# Side-chain changes in a minibinder against a DUF2249 protein

The target is a bacterial DUF2249 domain-containing protein.

Target sequence: MNFQKPTGAIYDVRRLPSERKQSAVLSMFDGLRPSQTFTVVLDFDPDKLKRQFEAFFAGEHIWVCLKPGPPEWLIEIARPQSAR

Starting binder sequence: SNQLVVLKESQRELIKEQIAAVERADDPQKEEVLKGLREAAGAGDGVNLDALRKLFRATIRVLRRAFPEEPEAYKLINRIFDALGDITEEANQ

Here is the predicted structure of the unmutated complex.
């Protein structure tokens, strides 16, 4: 059984204006410290957002799909522990 | 990284839009970001991808701090994220 539970704060972007959803998730991550995590609740396919994380934060982030959608996706996003 | 990318006309226009927006900001990193954006806009032979990534991240931080309640700032920020995503995918192809 591969049931995964969120380990950090839940951040639900479903009620944000559409133009703010992606920026809100990316900005939340930019503010994380090493080893911090959060889980985002999305009402849209996260593929584009995942690619944006790779473009901006390659090697600086962890992305785990806890619940695939539709109608909602739960994605755990974390900043890994510092190299030492 | 040492990967160079050659910017398309639309990507150069986006950098010019960033310059215009940052010029209106009141932010301690304003002049450093403007210098980088102007250099990137004028680069004929290409821009270092890691440098471009860092520049776009710094630009987004300035825009968020200066214009936290302006919908047009968020729209520009989304376009910056989209553009670097496209540039990065093109570089990996």
């Amino acid at each position: 059984m591969n049931f995964q539970k969120p380990t950090g704060a839940i951040y639900d972007v479903r009620r944000l204006p559409s133009e703010r959803k992606q920026s809100a998730v990316l900005s939340m991550f930019d503010g994380l410290r090493p080893s911090q995590t959060f889980t985002v609740v999305l009402d849209f396919d996260p593929d584009k957002l995942k690619r944006q994380f790779e473009a901006f934060f390659a090697g600086e982030h962890i992305w785990v799909c806890l619940k695939p959608g539709p109608p909602e996706w739960l994605i755990e996003i974390a900043r890994p522990q510092s190299a030492r | 990284s040492n990967q160079l990318v050659v910017l398309k006309e639309s990507q150069r226009e986006l950098i010019k839009e960033q310059i215009a927006a940052v010029e209106r900001a009141d932010d301690p990193q304003k002049e450093e970001v403007l210098k980088g954006l102007r250099e990137a806009a004028g680069a004929g032979d290409g821009v270092n991808l890691d440098a471009l990534r860092k520049l776009f991240r710094a630009t987004i931080r300035v825009l968020r701090r200066a214009f936290p309640e302006e919908p047009e700032a968020y729209k520009l920020i989304n376009r910056i994220f989209d553009a670097l995503g496209d540039i990065t995918e093109e570089a990996n192809q």

Every structure and binding outcome here is a prediction, with no measurement behind it.

## R57L

Arg57, on binder helix 3, forms salt bridges with target Asp30 and Glu60 and lies against target Phe56 and Phe57. With leucine here, the candidate is a better predicted binder and becomes the running best. Leu57 gives up both bridges but keeps both aromatic contacts, suggesting that nonpolar packing matters more than charge at this spot.

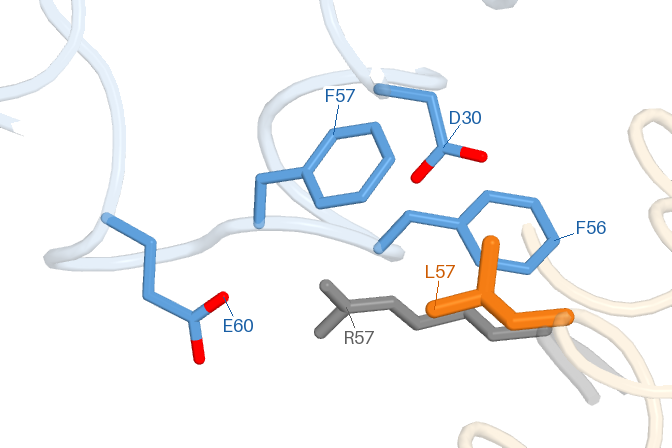
R57L beside target Asp30, Phe56, Phe57 and Glu60, with the old side chain gray, the new one orange and target residues blue. Here and below, any dashes link polar atoms that lie close in one sampled model; the text follows the consensus of the predictions, so the two can differ.

## P71K + G85A

On binder helix 4, Pro71 only grazes target Glu19, and Gly85 hardly reaches target Ala55. The modelled interface improves greatly, and both changes carry forward.

Lys71 rests against target Glu19, and Ala85 against target Gln52. Binder Glu69 also gains a salt bridge to target Arg20, while binder Phe81 adds packing with target Gln22 and Gln52. Replacing proline and glycine may steady the helix, though neither change can be credited alone.

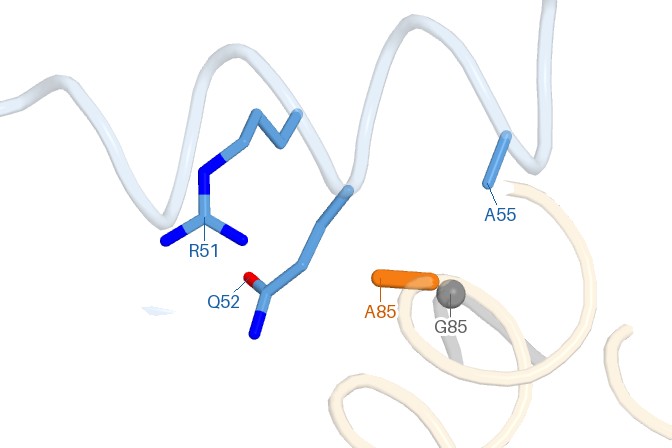
G85A with target Arg51, Gln52 and Ala55.

## R64Q

Binder Arg64, on helix 3, hydrogen-bonds to target Ser23. Glutamine leaves predicted binding about level, so the running best stands. Gln64 just brushes target Ser23 and Ser27, which suggests that the bond is dispensable.

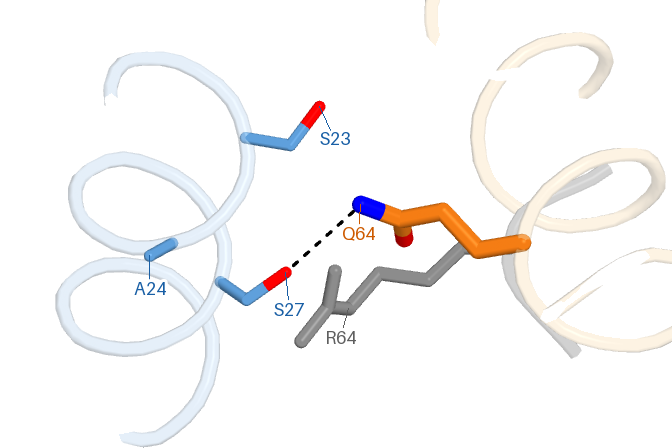
R64Q near target Ser23, Ala24 and Ser27.

## L84V

Leu84, on binder helix 4, sits against target Ala55 and Phe56. The valine candidate is a poorer predicted binder and is dropped. Val84 reaches only target Phe56, and that residue loses its contacts with binder Arg53 and the binder's own Phe56. The shorter, beta-branched side chain probably supports this cluster less well.

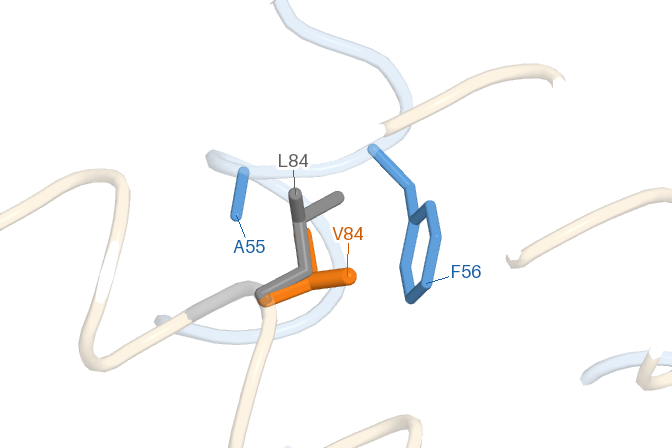
L84V with target Ala55 and Phe56.

## E69Y

Glu69, in a binder loop, pairs with target Arg20. The modelled interface holds steady with tyrosine, which is not kept. Tyr69 makes no lasting target contact, while binder Arg53 gains a salt bridge to target Glu60. The loop's own bridge may be worth little.

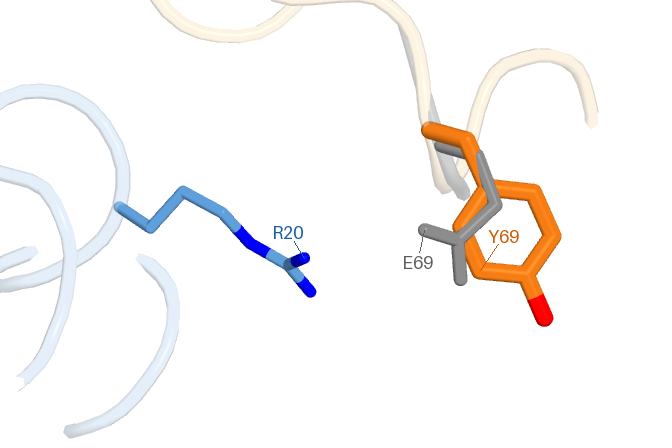
E69Y and target Arg20.

## E89R

On binder helix 4, Glu89 forms a salt bridge with target Arg51. Reversing the charge makes no clear difference to predicted binding, and Glu89 stays. Arg89 puts a like charge near target Arg51, perhaps tolerated because both side chains are flexible.

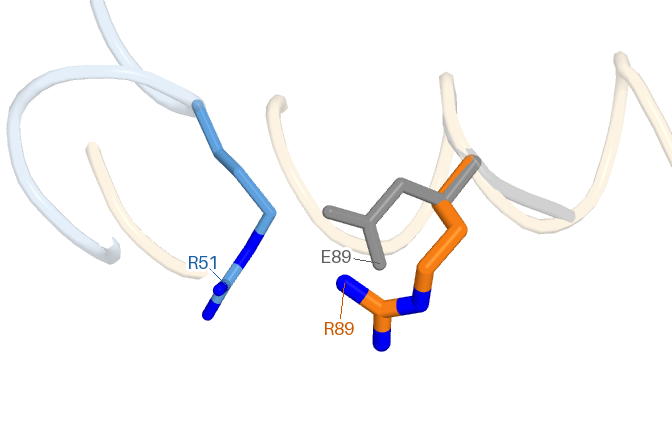
E89R and target Arg51.

## R61V + E89R

Binder Arg61, on helix 3, bridges to target Asp30, as binder Glu89 does to target Arg51. The modelled interface deteriorates sharply, and the pair is discarded.

Val61 has no stable target contact, and Arg89 again lies near target Arg51. Because E89R alone is neutral, the loss points to R61V and the missing Asp30 bridge, although the two changes could compound each other.

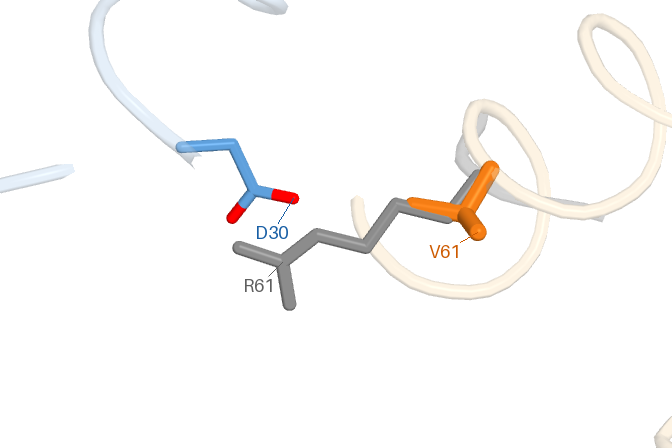
R61V and target Asp30.

## F81M

Phe81, on binder helix 4, touches target Gln22, Leu26, Gln52 and Phe56. Methionine makes a better predicted binder, which takes over as the running best.

Met81 keeps those partners and adds target Ser23, which also gains packing from binder Arg64 while losing it from binder Tyr74. A flexible chain may fit this partly polar surface more easily than a rigid ring.

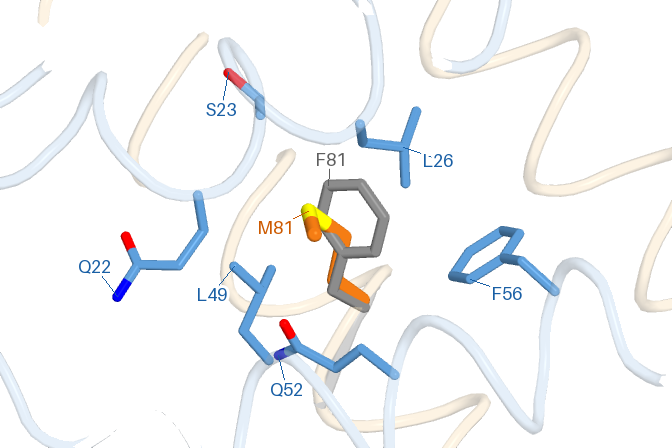
F81M among target Gln22, Ser23, Leu26, Leu49, Gln52 and Phe56.

## E69D + N78G

Binder Glu69 pairs with target Arg20, and Asn78, on binder helix 4, hydrogen-bonds to the backbone of target Glu19. Predicted binding is much the same, and neither change is adopted.

Asp69 scarcely reaches target Arg20, and Gly78 only skims target Gln52. Binder Ile60 picks up target Leu26, while binder Met81 loses target Ser23. Neither of the original polar links appears essential.

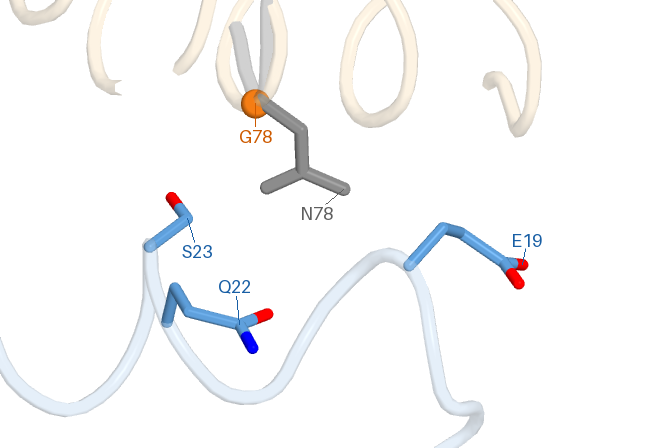
N78G near target Glu19, Gln22 and Ser23.

## L57P

Binder Leu57 lies against target Phe56 and Phe57. With proline the modelled interface deteriorates, so leucine remains.

Pro57 touches only target Phe56. Binder Arg53 leaves that residue to bond with the backbone of target Ala55, and binder Arg64 loses packing with target Ser23. Proline lacks a backbone amide hydrogen and likely disturbs helix 3, besides covering less of the aromatic patch.

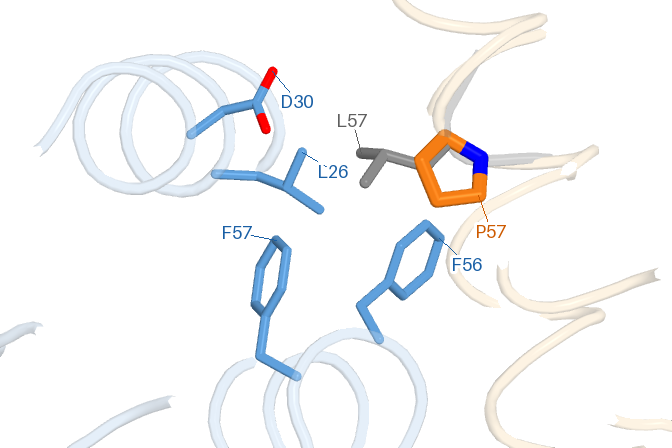
L57P with target Leu26, Asp30, Phe56 and Phe57.

## E69D

This change shortens binder Glu69, the partner of target Arg20. The candidate is an equivalent predicted binder, leaving the running best in place. Asp69 makes only marginal contact with that arginine, again implying that the bridge adds little.

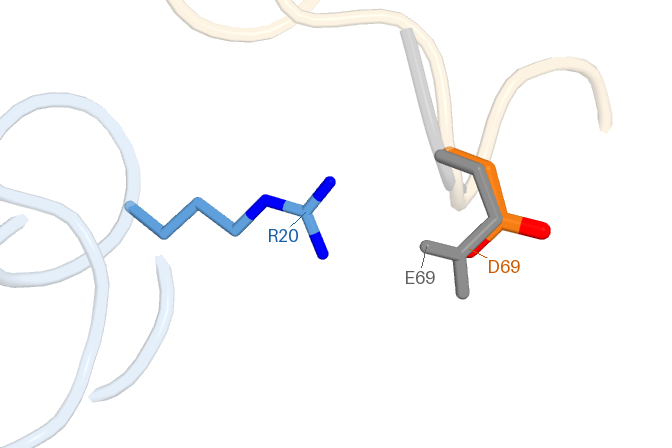
E69D and target Arg20.

## R64K

In the running best, binder Arg64 both packs against and hydrogen-bonds to target Ser23 and Ser27. Lysine gives a comparable modelled interface and is not retained. Lys64 bonds to both serines, including the Ser23 backbone, and still leans on Ser27, so it seems to do a similar job.

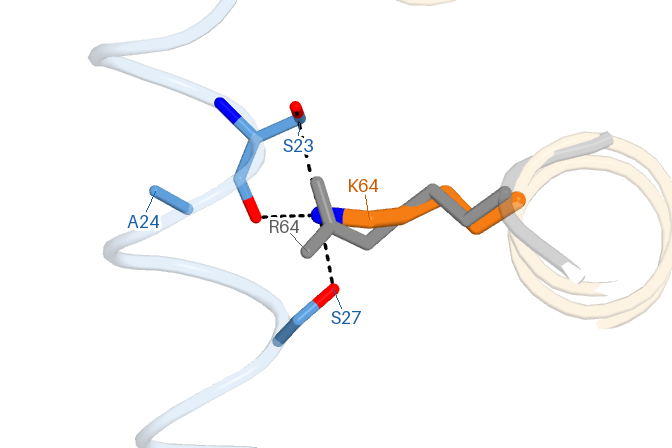
R64K near target Ser23, Ala24 and Ser27.

## K54S + E89D

Lys54, on binder helix 3, has no persistent target contact, while binder Glu89 pairs with target Arg51. Predicted binding hardly moves, and the pair is set aside. Ser54 also lacks a partner, and Asp89 preserves the bridge. Binder Arg53 loses its bond to the backbone of target Phe56, apparently at little cost.

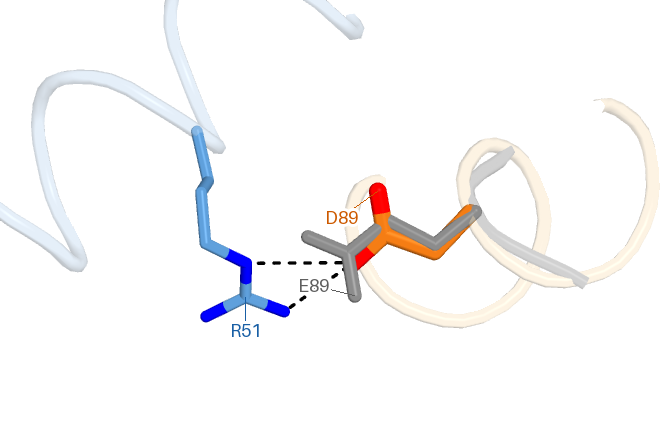
E89D and target Arg51.

## M81N + L84M

Binder Met81 spans target Gln22, Ser23, Leu26, Gln52 and Phe56, and binder Leu84 meets target Ala55 and Phe56. The modelled interface neither improves nor deteriorates, so the running best holds.

Asn81 retains target Leu26, Gln52 and Phe56, and Met84 retains target Phe56. Binder Ala85 gains target Arg51, while binder Arg64 loses packing with target Ser23. Methionine may supply reach that valine lacks at position 84, but the two changes could be masking each other.

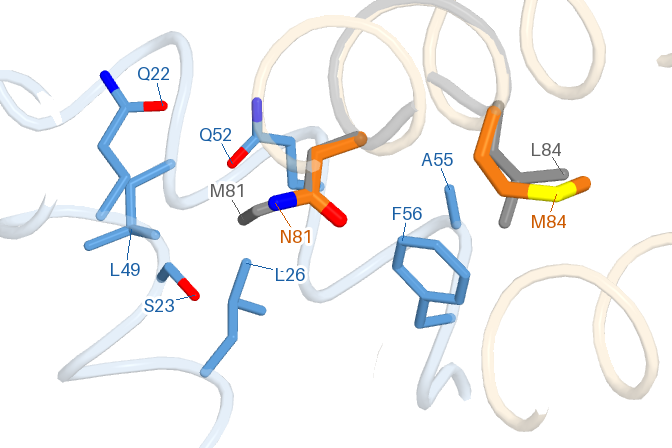
M81N + L84M among target Gln22, Ser23, Leu26, Leu49, Gln52, Ala55 and Phe56.

## I77Q

Ile77, on binder helix 4, makes glancing contact with target Ser23. Glutamine yields a similar predicted binder and is not carried forward. Gln77 hydrogen-bonds to that serine, which gains packing from binder Tyr74 but loses it from binder Arg64 and Met81. The gains and losses may cancel.

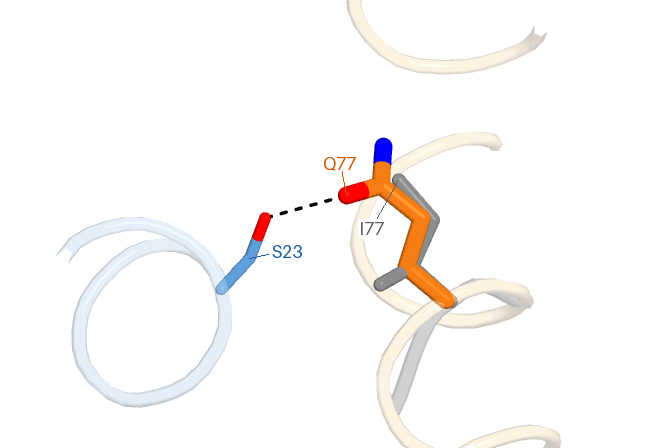
I77Q and target Ser23.

## P68N + E69R

In the binder loop, Pro68 grazes target Arg20 and Glu69 bridges to it. Predicted binding is essentially unchanged, and the loop stays as it is. Asn68 remains at the edge of contact and Arg69 finds no regular partner, consistent with a permissive loop.

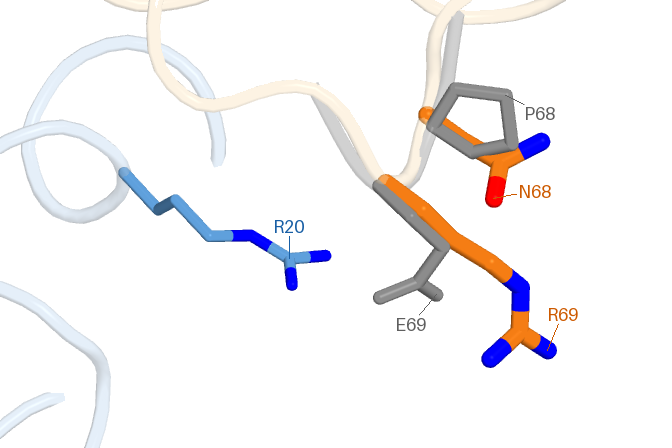
P68N + E69R and target Arg20.

## R53K

Arg53, on binder helix 3, rests on target Phe56 and hydrogen-bonds to its backbone. The lysine candidate is about as good a predicted binder and does not displace the running best. Lys53 only brushes target Ala55, Phe56 and Glu60, so the arginine's contacts seem secondary.

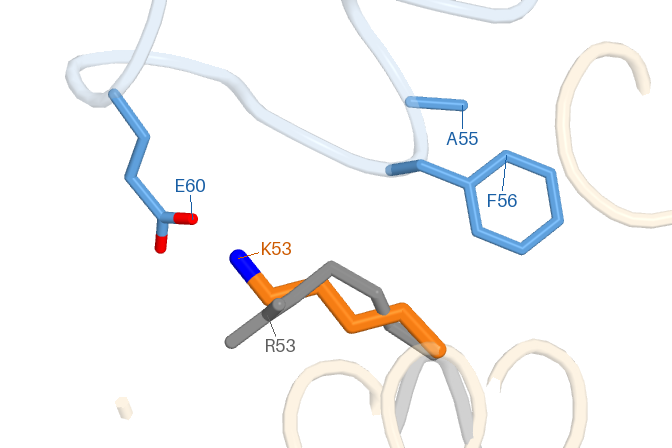
R53K near target Ala55, Phe56 and Glu60.

## What this target wants from a binder

The best design overall carries R57L + P71K + F81M + G85A and is a far better predicted binder than the start.

Final binder sequence: SNQLVVLKESQRELIKEQIAAVERADDPQKEEVLKGLREAAGAGDGVNLDALRKLFLATIRVLRRAFPEEKEAYKLINRIMDALADITEEANQ

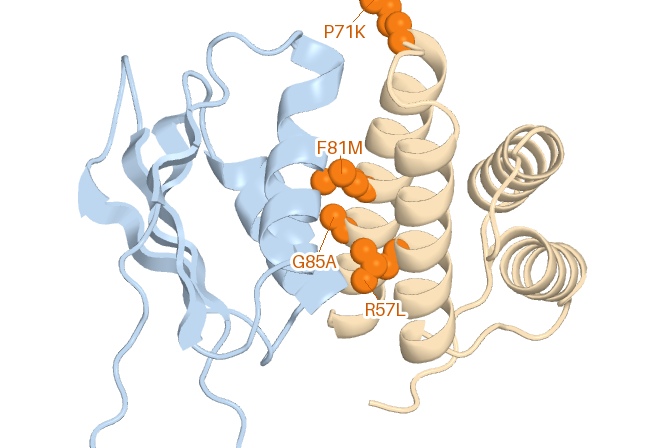
The final complex, with the target pale blue, the binder pale orange and side chains that differ from the start as orange spheres.

The predictions favor nonpolar packing around target Phe56, supplied by binder Phe56, Leu57, Ile60, Met81 and Leu84. Leucine is preferred to arginine at binder position 57, and methionine to phenylalanine at 81. On helix 4, Lys71 and Ala85 together are strongly favored over proline and glycine.

Among the salt bridges tested, the one to preserve appears to be binder Arg61 with target Asp30. Binder Asp82 also bridges to target Lys48, but no candidate tests it. Binder positions 53, 64, 69, 77 and 89 accept the single changes tried, without predicted gain. The predictions argue against proline at 57, valine at 84 and giving up the long, positive side chain at 61.